User: The target is cysteine dioxygenase from Planctomycetia: MTSGLQTCFIRSVPDLQRVLGEIRRPLDEDELRQLAERIRLDRSAWEPHVQYRSDRFCYRTIYASAWFEVNVIGWRGGQQSSVHDHHGTACCVLVLDGVMTNIDYTSGGDGDLCETGRIQLQPGEILCRSDQAIHCCGNVDPAGDDLATLHLYSPPLLPLEQRRHDRG

The starting minibinder is: GISYISKFLSEAGKKVLKYIKRLSKFNPKVKKLLDKFIKKHKNNPEGLKEDFKELVKEIYKEIQ

Predicted starting complex, target first:
Amino acid sequence: MTSGLQTCFIRSVPDLQRVLGEIRRPLDEDELRQLAERIRLDRSAWEPHVQYRSDRFCYRTIYASAWFEVNVIGWRGGQQSSVHDHHGTACCVLVLDGVMTNIDYTSGGDGDLCETGRIQLQPGEILCRSDQAIHCCGNVDPAGDDLATLHLYSPPLLPLEQRRHDRG
Amino acid sequence: GISYISKFLSEAGKKVLKYIKRLSKFNPKVKKLLDKFIKKHKNNPEGLKEDFKELVKEIYKEIQ
């Protein structure tokens, strides 16, 4: 029971940015899931932030700090991420529009990946993953309609200092 | 190879390199990028830190 607190839905990108800017530590998976569950972006709120490419999925970072990275990603039919995990980073994905497929793997003793599960997510659904889950995700049907997703990472997926420039 | 390169990285950079090496075991695109970086820098520190930052950027384009 949470006494004295009210759940406030986040209905715009500026409000999401403001909420994240008030948090000055990384969140674990459960905390990140609870934050993601407050997000209610209608099409007019997210559509200006999504881009699509013909050759690969296209991400746009809409917020970055020492504790969070948030991307809006556009996926044409047939576009998927490479297989990976998120070592040290909690991840939650919210489907904005379209159908996202997530495929889970385990690394076999032979060095090859073995698919262990596959699920589809519809708009409004959220998938959160621990940092060690090996997976890929995206828009697996080449004839499928466009997919748009919101990805929340805490801390940033790869250290931003290593990606951009060390700022000290 | 990897042990030589690690001498020129911060502790955070060493952790990222370790992660990239682990990804390369099951991700062919990451393996190609890592192998190119190691080949260039296995006994050559010139431009290593800059190239490592570019390696990290390229790998980020492959994962989400």
């Amino acid at each position: 029971m949470t006494s004295g607190l009210q759940t406030c839905f986040i209905r715009s990108v500026p409000d999401l940015q403001r909420v994240l800017g008030e948090i000055r530590r990384p969140l674990d998976e459960d905390e990140l899931r609870q934050l993601a569950e407050r997000i209610r972006l209608d099409r007019s709120a997210w559509e200006p932030h999504v881009q699509y490419r013909s050759d690969r999925f296209c991400y746009r970072t809409i917020y970055a700090s020492a504790w969070f990275e948030v991307n809006v990603i556009g996926w044409r039919g047939g576009q998927q991420s490479s297989v990976h995990d998120h070592h040290g980073t909690a991840c939650c994905v919210l489907v904005l529009d379209g159908v996202m497929t997530n495929i889970d793997y385990t690394s076999g003793g032979d060095g090859d990946l073995c698919e262990t599960g596959r699920i589809q997510l519809q708009p409004g659904e959220i998938l959160c993953r621990s940092d060690q889950a090996i997976h890929c995700c995206g828009n697996v049907d080449p004839a499928g309609d466009d997919l748009a997703t919101l990805h929340l990472y805490s801390p940033p997926l790869l250290p931003l200092e290593q990606r951009r420039h060390d700022r000290g | 190879g990897i042990s030589y390169i690690s001498k020129f990285l911060s502790e955070a950079g060493k952790k990222v390199l370790k992660y990239i090496k682990r990804l390369s075991k099951f991700n062919p695109k990451v393996k190609k990028l890592l192998d190119k970086f190691i080949k260039k820098h296995k006994n050559n520190p010139e431009g290593l830190k800059e190239d490592f930052k570019e390696l990290v950027k390229e790998i980020y384009k492959e994962i989400q």

Where do they meet?

Advisor: All structures and binding effects here are computed rather than measured. The site includes target loops S81–H87 and L157–H165, and target strand residues such as Y59, E69, N71 and Y153. Binder helix 2 lies along the first loop and reaches the second, while helix 4 and the terminal Q64 meet both loops and the strands. Each variant is compared with its parent, the best design so far.

User: Is there any binding benefit from N27→L + Y60→F?

Advisor: None, it's a large predicted liability. In the parent, loop residue N27 hydrogen-bonds to the backbone of target V83, and Y60 in helix 4 to target E69 and N71. Neither new side chain can make those bonds, but the variant has no reliable pose, and the two effects can't be separated.

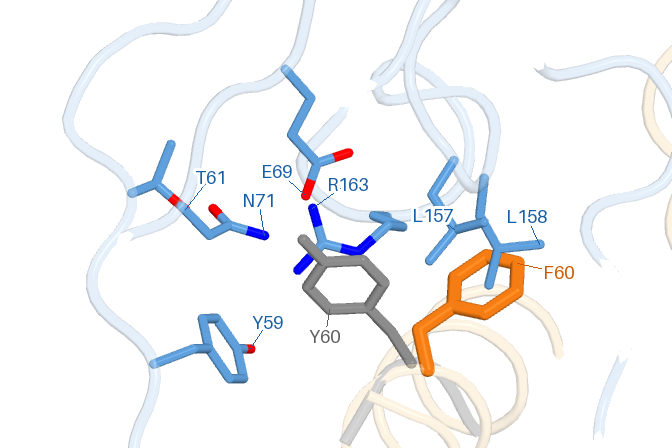
Y60→F laid onto the parent's pose near target E69 and N71, with the old side chain gray, the new one orange and target residues blue. Throughout, dashed lines are the polar contacts of just the one model drawn; the text counts only contacts that most of the models share.

User: How does N27→M fare against the target?

Advisor: It is predicted to fare worse. Its placement is uncertain, but methionine lacks the amide that bonds to target V83, which suggests this polar link matters.

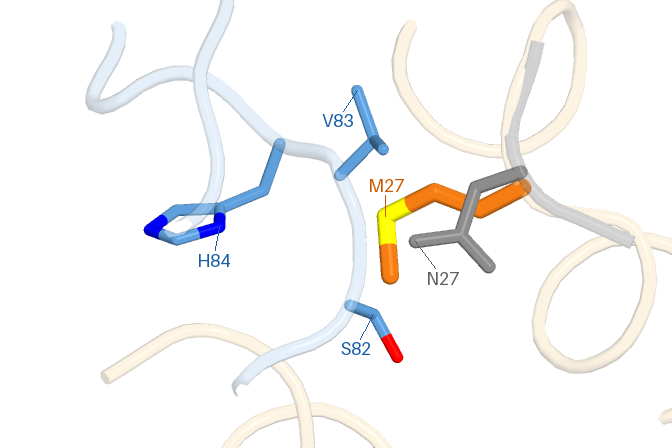
N27→M beside target S82, V83 and H84.

User: Is Y19→G + E62→T + Q64→Y a predicted gain in affinity?

Advisor: No, modelled affinity is about unchanged. Glycine in helix 2 gives up Y19's bond to the target D85 backbone, and T62 in helix 4 keeps only the backbone bond to target S82. Y64 trades glutamine's bonds for one to target E69 and rests against target Y59, Y153 and L157. Gains and losses may cancel, and the parent stays.

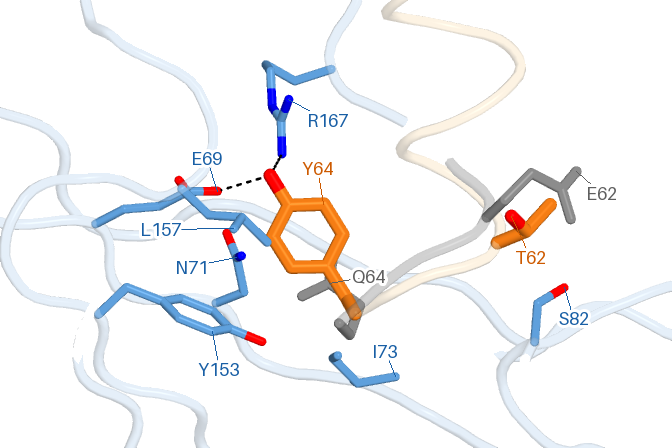
Q64→Y and E62→T with target E69, S82 and Y153.

User: Any binding benefit from V56→M + Y60→F?

Advisor: No benefit and no harm are predicted. In helix 4, position 56 shifts from target L158 to Q162. F60 loses the hydroxyl's bonds but still meets target L157 and L158, so those bonds look dispensable here.

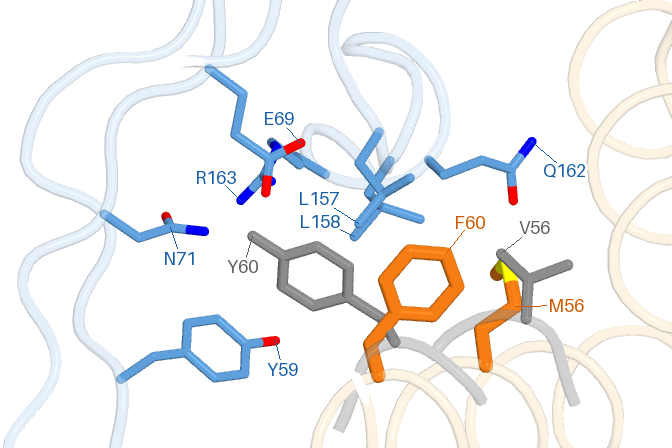
Y60→F and V56→M near target E69, L158 and Q162.

User: How does V56→A compare with the parent?

Advisor: It fares about equally in the prediction. Valine rests on target L158, whereas alanine only grazes it, so this hydrophobic contact seems to contribute little.

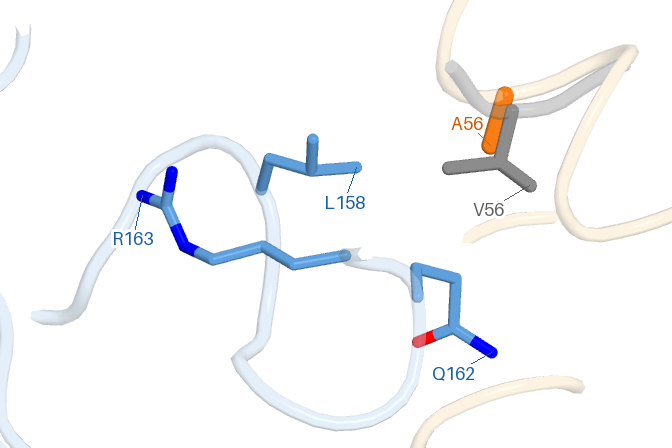
V56→A beside target L158 and Q162.

User: Is F52→H + Y60→P + E62→D expected to raise affinity?

Advisor: No, predicted affinity falls sharply. No dependable pose emerges. Binder F52 only skims target Q162 in the parent, while Y60 and E62 make hydrogen bonds across the interface. Proline may distort helix 4, which carries all three, though its effect isn't isolated.

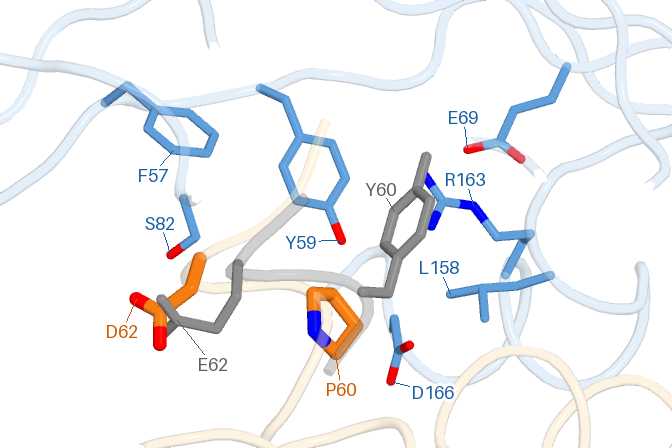
Y60→P and E62→D with target Y59, E69 and S82.

User: Does Q64→D bring any binding benefit?

Advisor: None, it's a severe computed liability. Glutamine lies against target F57 and I73 and bonds to target N71 and Y153. The variant can't be placed reliably, but a shorter, negative side chain plausibly suits this recess near target E69 poorly.

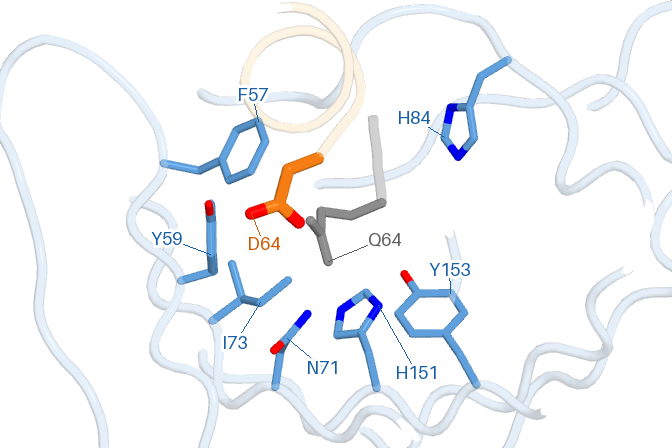
Q64→D laid onto the parent's pose among target F57, N71, I73 and Y153.

User: How does R22→E fare?

Advisor: Far worse, by prediction. R22 in helix 2 forms a salt bridge with target D85 and a hydrogen bond with target H87. Reversing the charge probably turns attraction into repulsion, although there is no trustworthy pose to show it.

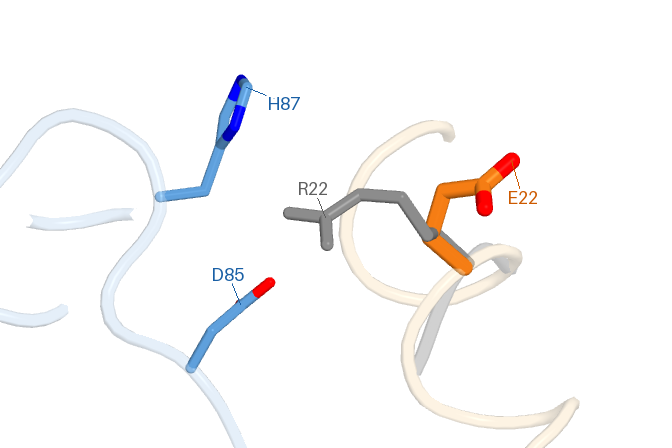
R22→E laid onto the parent's pose beside target D85 and H87.

User: Is L23→E a predicted gain-of-affinity replacement?

Advisor: No, it reduces modelled affinity. This helix 2 leucine leans on target H84. The new arrangement is unresolved, but burying a carboxylate near target D85 is likely to be costly.

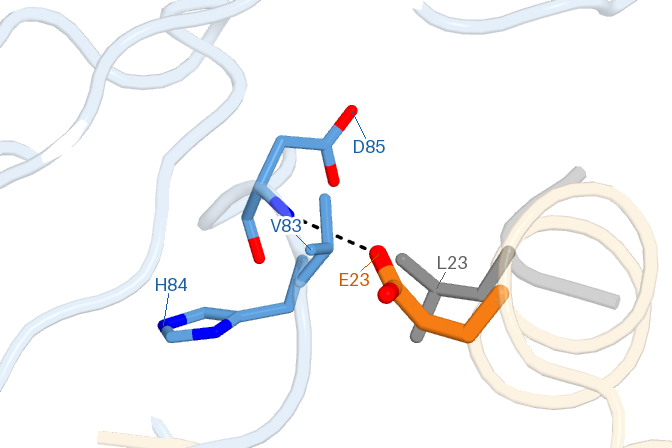
L23→E next to target V83, H84 and D85.

User: Any binding benefit from A12→T?

Advisor: Yes, a large predicted benefit, and this becomes the parent. Alanine in helix 2 has no stable contact, while threonine reaches target P159 and Q162. Binder K53 also gains target Q162 and R163, and binder K61 gains target Y59, though Q64 loses backbone bonds to target H84 and Y153. A little extra bulk may seat the binder better against the loop around target P159.

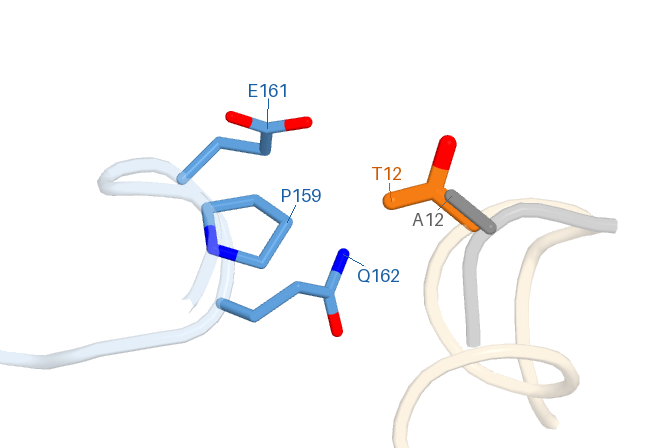
A12→T beside target P159, E161 and Q162.

User: How does E54→G + Q64→A compare with that parent?

Advisor: It is predicted to fare worse. A64 touches target W75 and bonds through its backbone, but loses glutamine's contacts with target F57, I73 and N71. Position 54 has no lasting contact either way, yet glycine could loosen helix 4, so either replacement may be responsible.

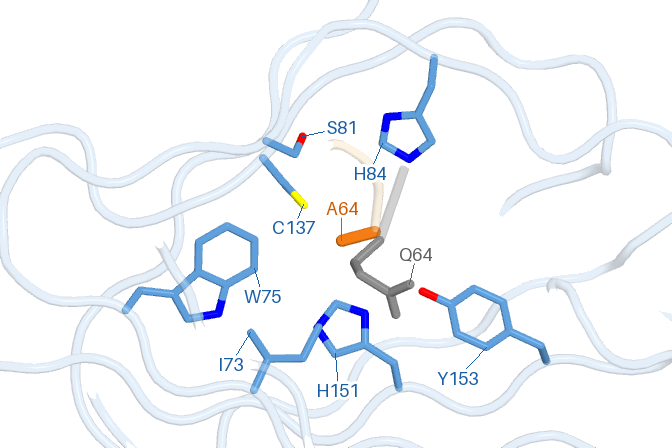
Q64→A among target I73, W75, H84 and Y153.

User: Is L34→F + Y60→A expected to improve affinity?

Advisor: No, computed affinity is about the same, so neither is kept. Position 34 in helix 3 stays out of the interface. A60 still touches target Y59 and R163 without bonding to target E69 and N71, again suggesting that binder Y60 is expendable.

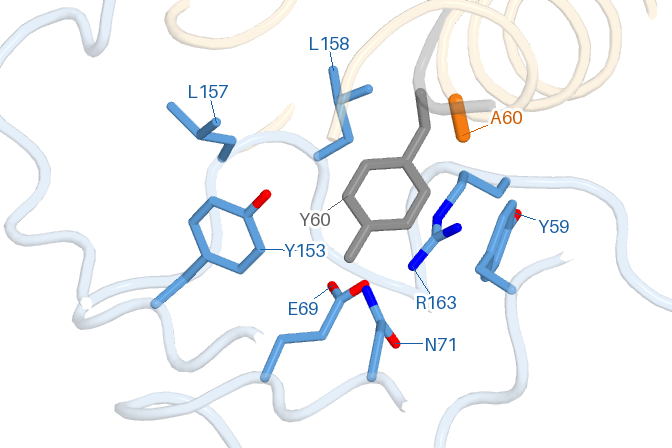
Y60→A with target Y59, E69, N71 and R163.

User: Is there a binding benefit from K25→R + F26→H + F52→H?

Advisor: None, the prediction is much worse. In helix 2, F26 sits against target V83, H84, L113 and I134, whereas binder K25 and F52 hardly reach the target. A polar histidine on that largely hydrophobic patch is the likeliest cause, but it isn't isolated and the pose is uncertain.

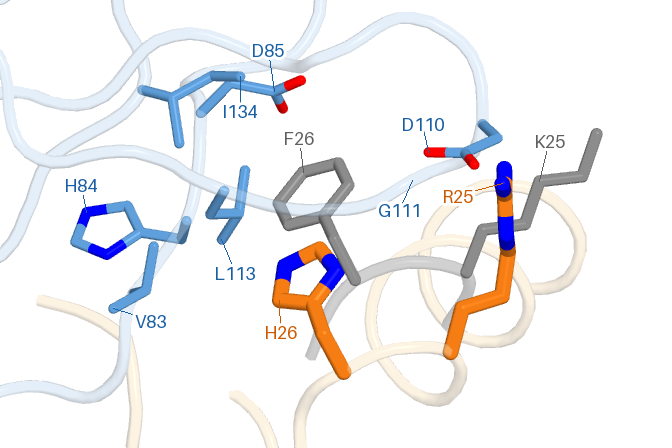
F26→H and K25→R near target V83, G111, L113 and I134.

User: How does F26→Y + K57→D + Y60→A fare?

Advisor: It fares better in the prediction, and all three carry forward. Y26 keeps the ring's packing and adds hydrogen bonds to the side chain and backbone of target D85. In helix 4, K57 merely brushes target R163, while D57 lies against target R163 and R164 and bonds to the backbone of R164 and H165. An acid plausibly suits that basic stretch. A60 retains only target Y59. The new bonds may explain the gain, but no single replacement can be credited.

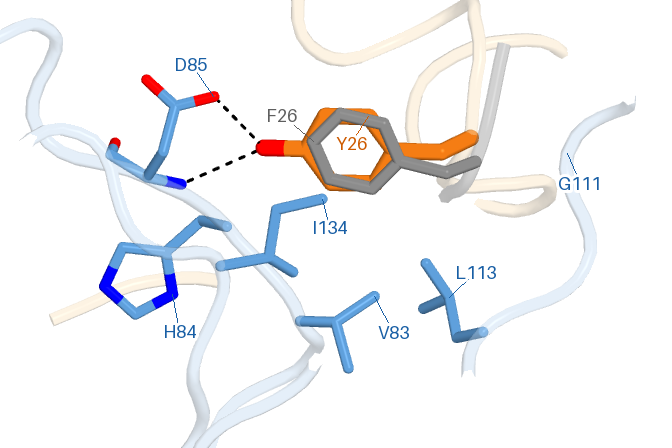
F26→Y with target V83, D85, L113 and I134.

User: Is L23→D + Y26→H + N27→S a predicted gain in affinity?

Advisor: No, modelled affinity drops. D23 adds hydrogen bonds but puts its charge beside target D85. H26 loses target H84, I134 and the bonds to D85, and S27 keeps a bond to target S82 while losing V83. Any of these could contribute.

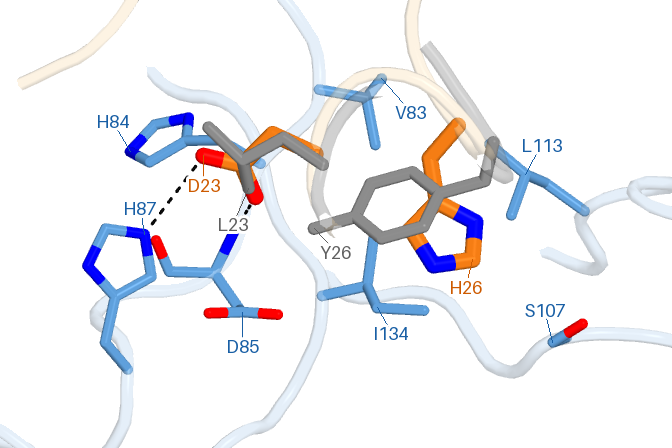
Y26→H and L23→D near target V83, H84, D85 and H87.

User: Any binding benefit from G13→Y?

Advisor: None, it's a predicted liability. This helix 2 glycine sits just within reach of target Q162. Tyrosine meets target L160, but binder S10 loses its bond to target Q162, so the bulk may disturb a close fit.

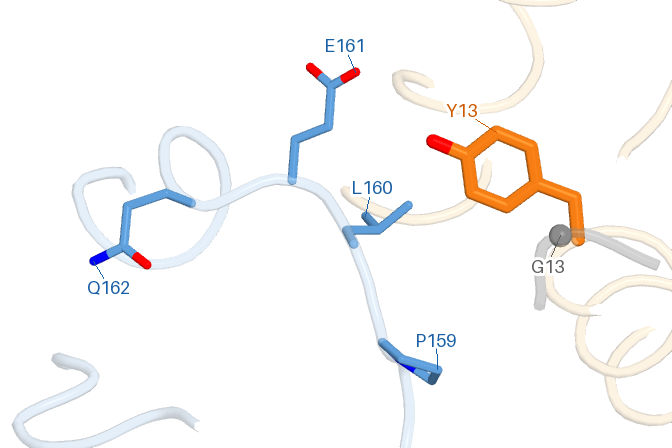
G13→Y beside target P159, L160 and Q162.

User: How does G13→Y + E50→Q compare with the parent?

Advisor: It is also predicted to fare worse. Y13 again meets target L160 and the S10 bond disappears, as does binder K53's packing against target Q162 and R163. In helix 4, position 50 loses a faint contact with target R164, and its replacement offers no rescue.

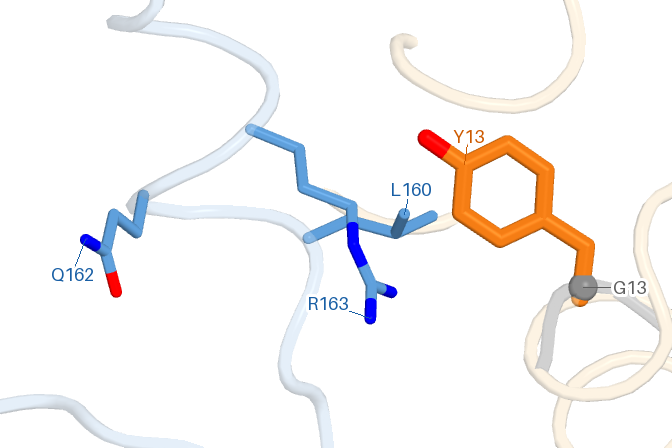
G13→Y with target L160, Q162 and R163.

User: Is Y26→S expected to raise affinity?

Advisor: No, it greatly reduces predicted affinity. Serine touches only target L113, losing target V83, H84, I134 and the bonds to D85. A hydroxyl apparently isn't enough without a ring to cover the patch and give it reach.

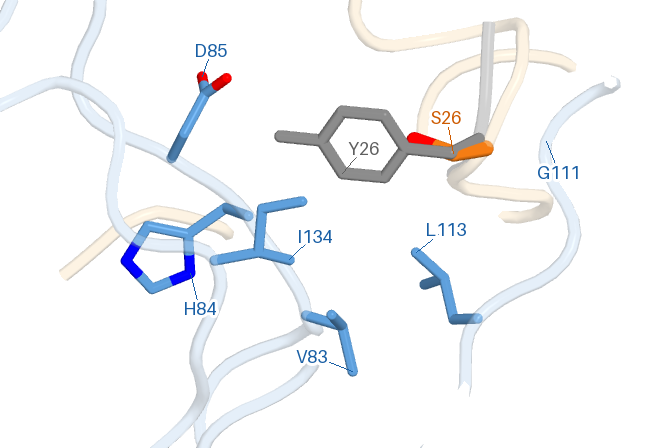
Y26→S among target V83, D85, L113 and I134.

User: Any binding benefit from R22→K + Q64→Y?

Advisor: Yes, a predicted benefit, and both are kept. K22 preserves the salt bridge to target D85 and the bond to target Q132, adding one to H87. Y64 gives up glutamine's bond to target N71 but spreads across target F57, Y59, Y153, L157 and R163, bonding to target E69 and the L158 backbone. The earlier variant containing Y64 comes out level, but it still has Y60 and lacks Y19. A60 may leave the ring more room, though K22 could also contribute.

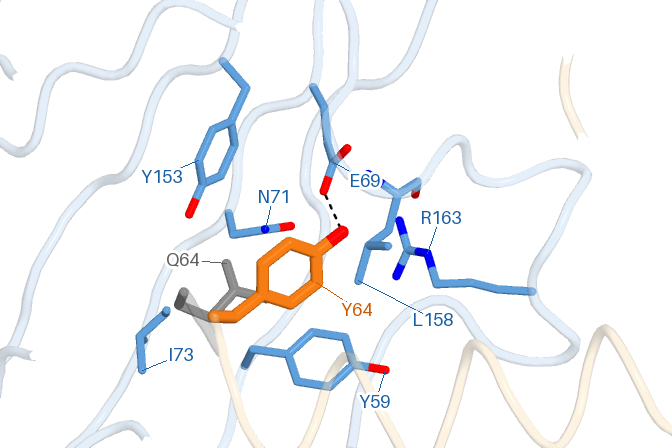
Q64→Y among target Y59, E69, Y153 and L158.

User: Which design is best overall?

Advisor: That variant, which carries A12→T + R22→K + F26→Y + K57→D + Y60→A + Q64→Y. It is predicted to fare far better than the start, with a confidently modelled interface.

Its sequence is: GISYISKFLSETGKKVLKYIKKLSKYNPKVKKLLDKFIKKHKNNPEGLKEDFKELVDEIAKEIY

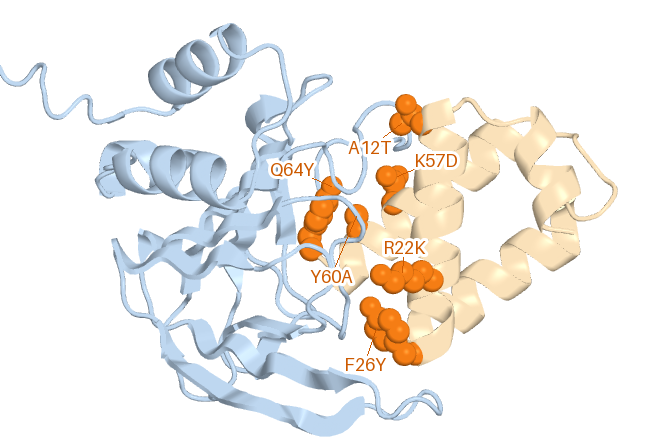
The whole final complex, with the target pale blue, the binder pale orange and side chains that differ from the start as orange spheres.

User: What does this target want from a binder?

Advisor: On helix 2, the predictions favor a positive charge at 22 for target D85, a hydrophobic side chain at 23 for target H84, and a large aromatic at 26 over target V83, L113 and I134, with tyrosine also reaching D85. Binder Y19 spans both target loops, and N27 holds the target V83 backbone. Threonine at 12, against target P159, is the only gain traced to a single replacement.

At the other end, they favor aspartate at 57 beside target R163–H165, and a small residue at 60 together with tyrosine at 64, though these gains come only in combinations. Position 56 tolerates both alanine and methionine.

They disfavor acids at binder positions 22, 23 and 64, tyrosine at 13, serine at 26 and hydrophobic replacements at 27. Histidine at 26 and proline or glycine within helix 4 also look unfavorable, on the weaker evidence of combined replacements.